User: How does this minibinder sit on its target, a bacterial ABM domain-containing protein?

Target: MYVIIAPLQIKESYKDRFVAGIMENASGAVHDEPGCLRFDVIQDANDKNRIWVYEVYEDEVAFQAHTQAPHYLKFRGQSDSWREEGGLQGSGRGASNIWPPDNEWS

Starting binder: SYEENRAAIEAFEKVDLAALTAKQLIRLFKAAVRVQNSVEDEGGNKELLQRLYPIFGRIFPALWKAGKAEGDDDALSFLIV

In silico complex, binder last:
Amino acid sequence: MYVIIAPLQIKESYKDRFVAGIMENASGAVHDEPGCLRFDVIQDANDKNRIWVYEVYEDEVAFQAHTQAPHYLKFRGQSDSWREEGGLQGSGRGASNIWPPDNEWS
Amino acid sequence: SYEENRAAIEAFEKVDLAALTAKQLIRLFKAAVRVQNSVEDEGGNKELLQRLYPIFGRIFPALWKAGKAEGDDDALSFLIV
Repeated sequence: MYVIIAPLQIKESYKDRFVAGIMENASGAVHDEPGCLRFDVIQDANDKNRIWVYEVYEDEVAFQAHTQAPHYLKFRGQSDSWREEGGLQGSGRGASNIWPPDNEWS
Repeated sequence: SYEENRAAIEAFEKVDLAALTAKQLIRLFKAAVRVQNSVEDEGGNKELLQRLYPIFGRIFPALWKAGKAEGDDDALSFLIV
């Protein structure tokens, strides 16, 4: 599996738009992409403008296919100016499970 | 204006993406985002938005390829969401 865990920092004035947009992107990923196994959008308990994404794809090719999907292209263009730049980085090269192993994950 | 936005989109469509570094591709993406924001602010002309989405679709594979070749992890993180 190809795992992505990333923090996103959202400009406060755009938070509601960002959440609405990323929910559409996540829904499109889970429902329309056979290679997307999970897409969780998670709010931090201490910072309301901190969003975490937990994404799981079958492989890197499935992640590349995600970046070509209509819902991704729309959201990525719209939302770029709604995010703060810099700061904590995510798993941009991808990550993998140590536990559970891929054949026991769900 | 519509004419300024359309002219900018036409210019983006002509860029040789394979010739750009990862940082240059990010700058190009940011420029395209500014045009998308202008189109949205002017009423969200659907024709112009439909021309912009394929431009992003071409930038992202080029950015991934350049970022991997250069070892630019910030560029690879740029694609997350």

Model: The binder's second and third helices lie against a helical face of the target, spanning Glu60 to Ser81. Its fourth helix reaches the target loop at Gly92 and Arg93, and its tail meets the strand carrying target Ile4, Ala6 and Leu8. All structures and outcomes here are computed, with no binding measured.

User: Taking that binder as the baseline, what does arginine in place of its Lys68 do?

Model: Predicted affinity is about unchanged, so lysine stays. Either residue forms a salt bridge from the third helix to target Glu60. Arginine also lies near the like charge of target Arg93, which may offset any benefit.

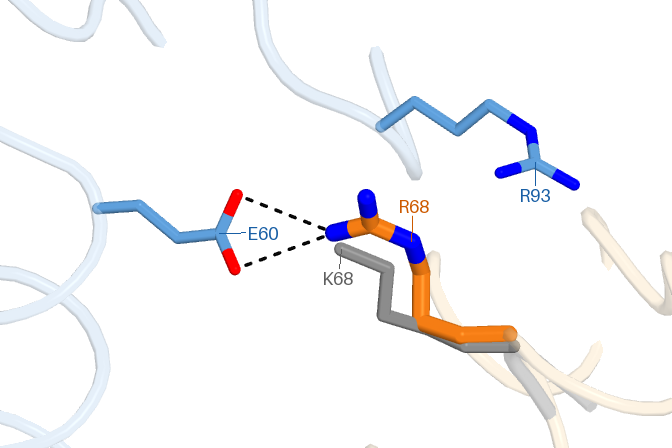
Arginine (orange) in place of binder Lys68 (gray), with target Glu60 and Arg93 in blue. Dashes in these pictures mark polar contacts in a single prediction; a bond that most other predictions lack is treated as absent in the text.

User: And leucine in place of Phe60?

Model: The variant is predicted to bind more weakly, and phenylalanine stays. Its ring extends from the third helix to target Tyr72, Leu73 and Arg76, whereas leucine retains only Tyr72. The smaller side chain probably cannot span this patch.

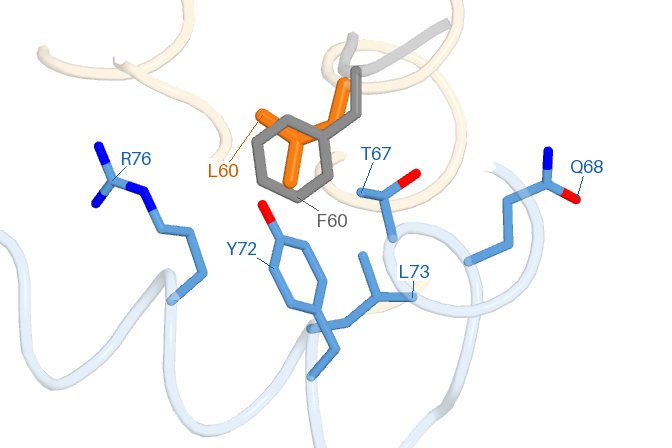
Leucine in place of binder Phe60, with target Tyr72, Leu73, Arg76 and their neighbours.

User: What about glutamine in place of Leu76?

Model: It is superior by the score and becomes the baseline. Leucine, on the fourth helix, rests against target Gly92 and Arg93, which glutamine only grazes. Elsewhere, binder Gln36 gains hydrogen bonds to the backbone of target Lys74 and Gln78, and binder Tyr53 meets target Leu73. The benefit may therefore be indirect, through a shift in how the binder sits.

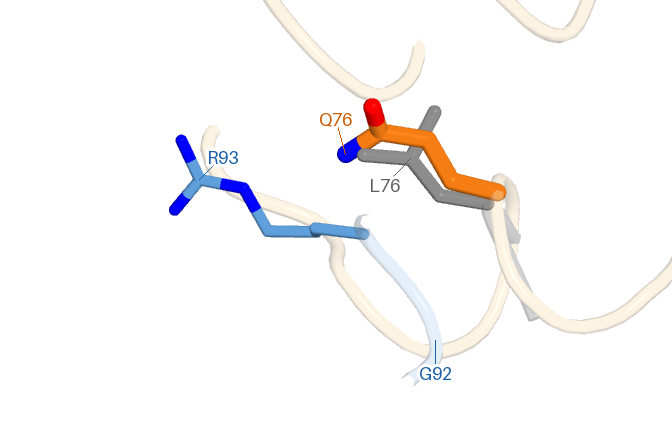
Glutamine in place of binder Leu76, with target Gly92 and Arg93.

User: How does tyrosine in place of Leu79 fare?

Model: Predicted affinity decreases sharply, so the baseline stands. Leucine, on the fourth helix, makes a backbone hydrogen bond to target Tyr72. The variant cannot be placed reliably on the target, leaving its contacts unknown. Excess bulk is one possible cause.

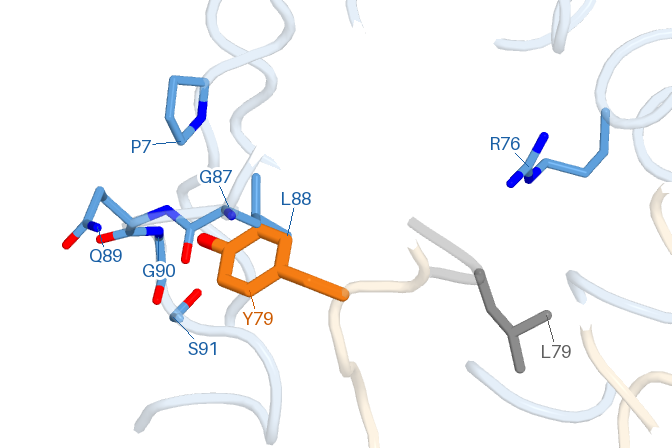
Tyrosine in place of binder Leu79, overlaid on the baseline's pose, with target Pro7, Arg76 and Gly87 to Ser91.

User: And phenylalanine in place of Leu79?

Model: This is also far inferior by the score, and leucine remains. Phenylalanine keeps the backbone bond and touches target Phe63, but binder Gln36 loses its bond to target Lys74, and binder Asp73 its packing against target Arg93. Since both rings fare poorly, aromatic size or shape is a likelier problem than tyrosine's hydroxyl alone.

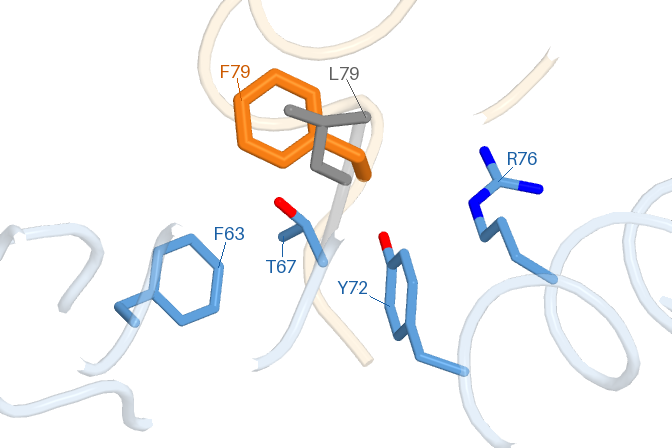
Phenylalanine in place of binder Leu79, with target Phe63, Thr67, Tyr72 and Arg76.

User: What happens with tyrosine in place of Lys30?

Model: The variant is predicted to bind much more weakly and is set aside. From the second helix, lysine forms salt bridges with target Asp80 and Glu85. Tyrosine still leans on Asp80 but makes neither bridge, suggesting that this acidic patch needs a positive partner.

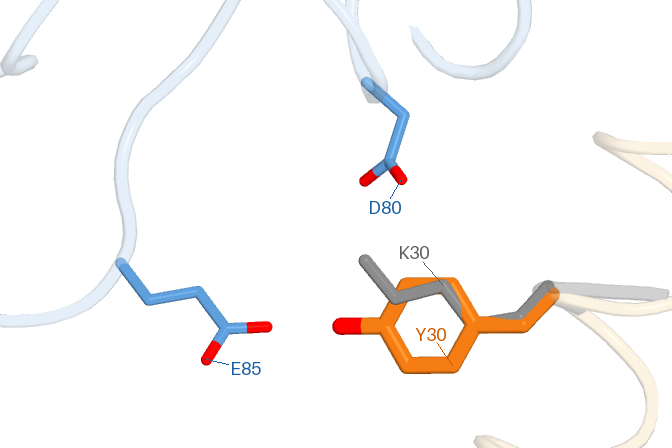
Tyrosine in place of binder Lys30, with target Asp80 and Glu85.

User: What about histidine in place of Phe29?

Model: Predicted affinity decreases greatly, so phenylalanine stays. It lies across target Arg76, Gly77 and Asp80. Histidine keeps the Arg76 contact and hydrogen-bonds to Asp80, but neighbouring binder Lys30 loses its salt bridge to that aspartate. The smaller, polar ring may both cover less surface and compete with the lysine.

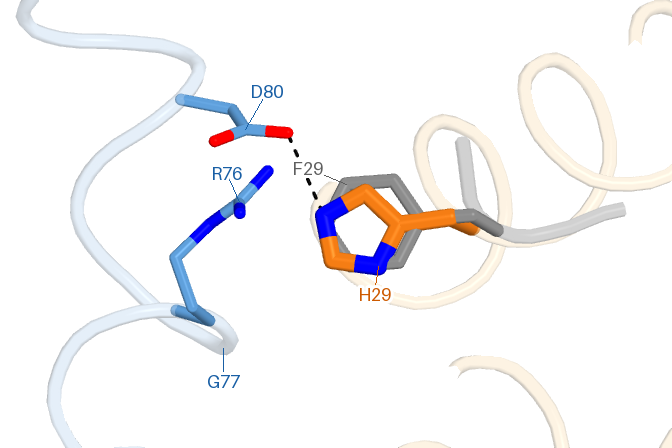
Histidine in place of binder Phe29, with target Arg76, Gly77 and Asp80.

User: And alanine in place of Pro61?

Model: This variant is predicted to bind more tightly and is the new baseline. Both residues only brush target Gln68, so the contacts do not explain the gain. Alanine may steady the third helix, since it has the backbone amide hydrogen that proline lacks.

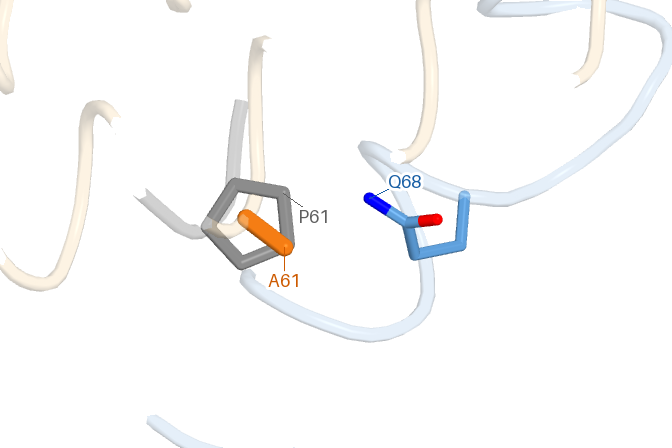
Alanine in place of binder Pro61, with target Gln68.

User: What does tyrosine in place of Phe56 do?

Model: Predicted affinity increases, and the replacement is carried forward. This third-helix ring still lies against target Gly77, whose lack of a side chain allows a close approach, and now reaches target Leu73 too. Broader packing is the likely reason, as no hydrogen bond to the target appears for the hydroxyl.

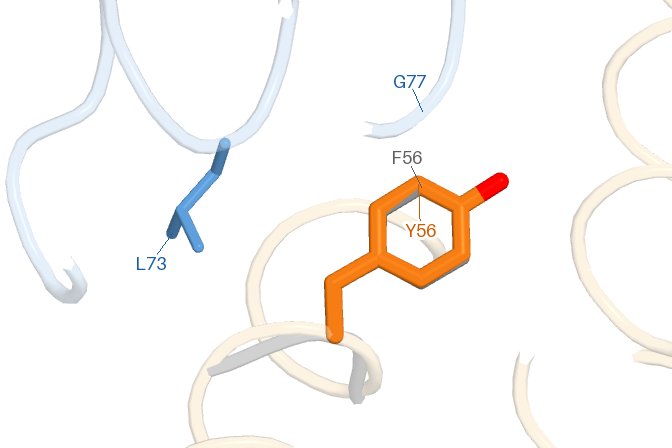
Tyrosine in place of binder Phe56, with target Leu73 and Gly77.

User: How about aspartate in place of Ser77?

Model: The two are about level by the score, and serine stays. Serine, on the fourth helix, scarcely reaches target Gly92, while aspartate hydrogen-bonds to its backbone. That bond may only repay the cost of stripping water from a charged group.

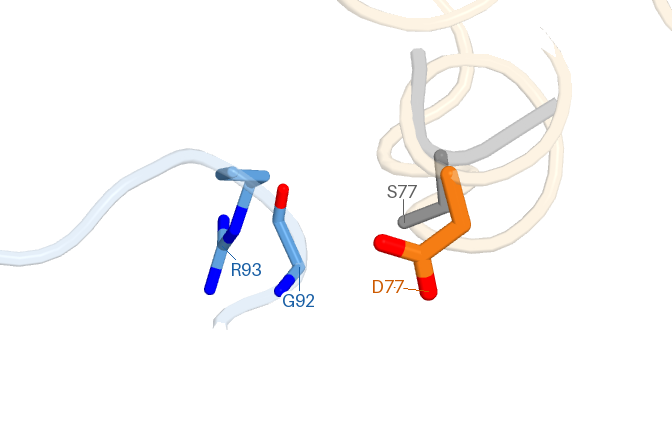
Aspartate in place of binder Ser77, with target Gly92 and Arg93.

User: What about going back to leucine in place of Gln76?

Model: Predicted affinity hardly moves, so glutamine is kept. Glutamine now just skims target Arg93, while leucine settles against target Gly92 and binder Val81 loses its backbone bond to target Asn25. Glutamine's earlier advantage does not recur with binder Ala61 and Tyr56 present, so it seems to depend on the surrounding design.

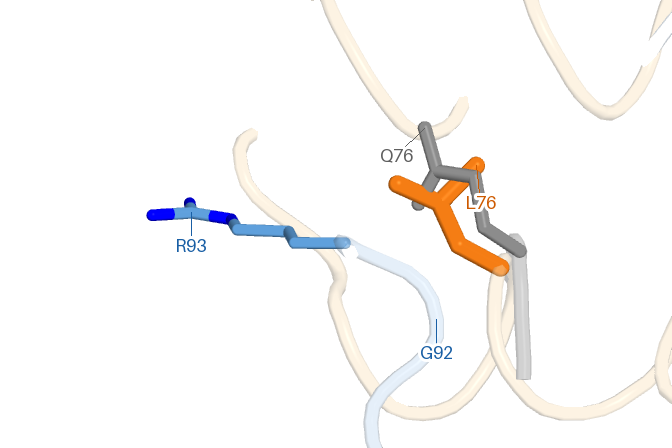
Leucine in place of binder Gln76, with target Gly92 and Arg93.

User: And alanine in place of Ile80?

Model: It is predicted to bind about as tightly, leaving the baseline as it is. In the tail, isoleucine touches target Ile4 and Ala6, and alanine only Ile4. The extra hydrophobic bulk apparently adds little.

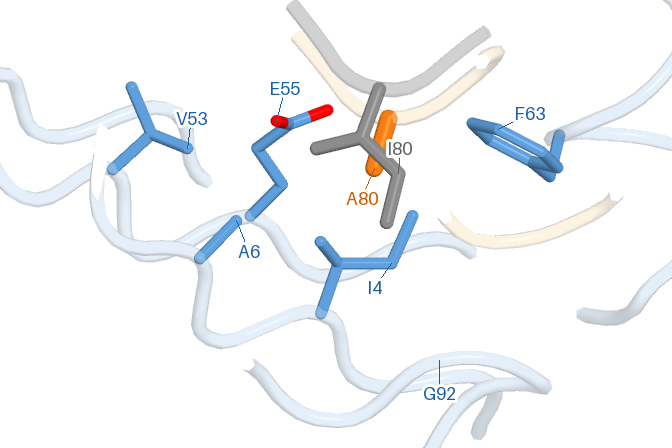
Alanine in place of binder Ile80, with target Ile4, Ala6 and surrounding residues.

User: How does tyrosine in place of Trp64 compare?

Model: It is comparable by the score, and tryptophan remains. Tryptophan, on the third helix, covers target Glu60, Phe63 and Gln64. Tyrosine gives up Phe63 but hydrogen-bonds to the other two while still resting on them, plausibly an even trade.

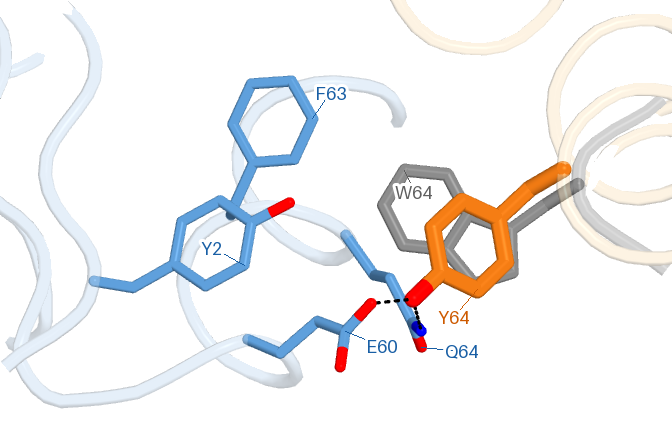
Tyrosine in place of binder Trp64, with target Tyr2, Glu60, Phe63 and Gln64.

User: What about serine in place of Gly57?

Model: Predicted affinity is much the same, so glycine stays. Serine preserves the backbone hydrogen bond from the third helix to target Gln68, adds a side-chain bond to it and touches target Leu73. There seems to be room for a small side chain, though no clear reward.

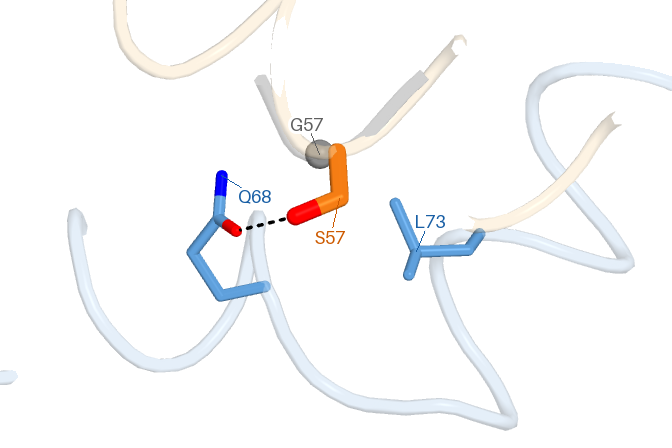
Serine in place of binder Gly57, with target Gln68 and Leu73.

User: And lysine in place of Arg58?

Model: The variant roughly ties with the baseline by the score and is not adopted. This third-helix position keeps its charge, and neither residue makes lasting contact with the target.

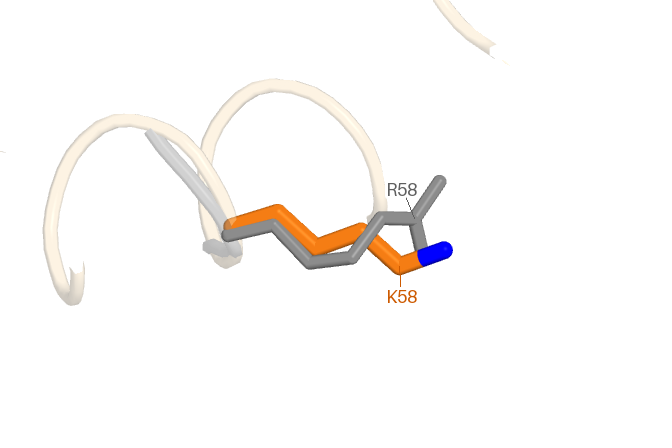
Lysine in place of binder Arg58, with no target residue near enough to draw.

User: What does tyrosine in place of Lys68 do?

Model: Predicted affinity holds about steady, and lysine stays. Tyrosine exchanges the salt bridge with target Glu60 for packing against it and hydrogen bonds to both Glu60 and Gln64. These appear to make up for the lost charge.

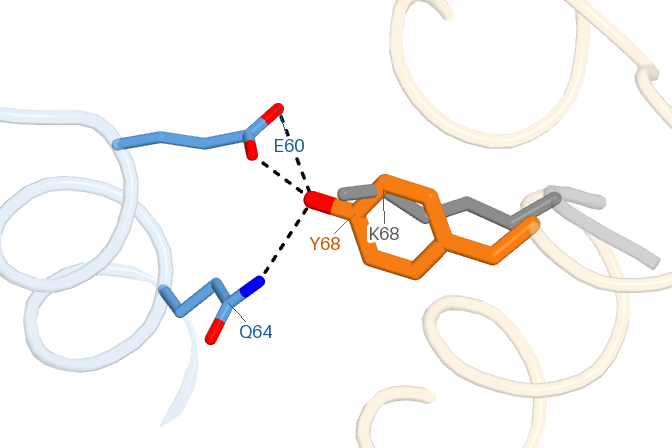
Tyrosine in place of binder Lys68, with target Glu60 and Gln64.

User: Which design is best overall?

Model: The one with glutamine in place of Leu76, alanine in place of Pro61 and tyrosine in place of Phe56. It is far superior to the start by the score, and its interface is predicted with confidence.

Final binder: SYEENRAAIEAFEKVDLAALTAKQLIRLFKAAVRVQNSVEDEGGNKELLQRLYPIYGRIFAALWKAGKAEGDDDAQSFLIV

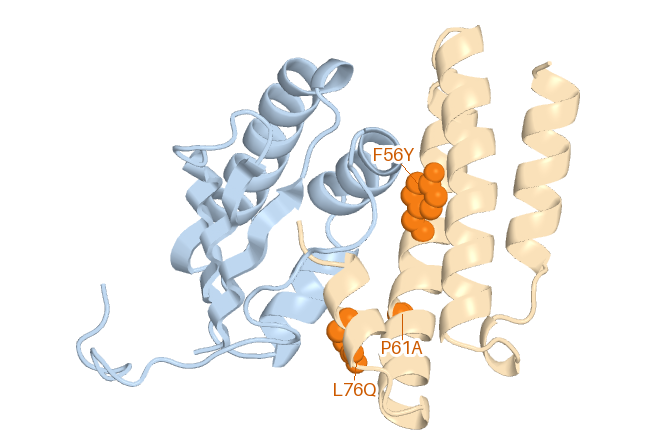
The whole final complex, with the target pale blue, the binder pale orange and side chains that differ from the start as orange spheres.

User: So what does this target want from a binder?

Model: The predictions favor aromatic rings along the target helix from Tyr72 to Asp80: phenylalanine at binder positions 29 and 60, and tyrosine at 56. They also favor a positive charge at 30, facing target Asp80 and Glu85, leucine at 79, and helix-friendly alanine over proline at 61. Glutamine at 76 helps in one setting and is neutral in another.

Binder positions 57, 58, 64, 68, 77 and 80 tolerate the replacements tried, and extra hydrogen bonds there bring no clear predicted gain. The changes to avoid are an aromatic ring at 79, loss of the charge at 30, a smaller polar ring at 29 and a smaller aliphatic side chain at 60.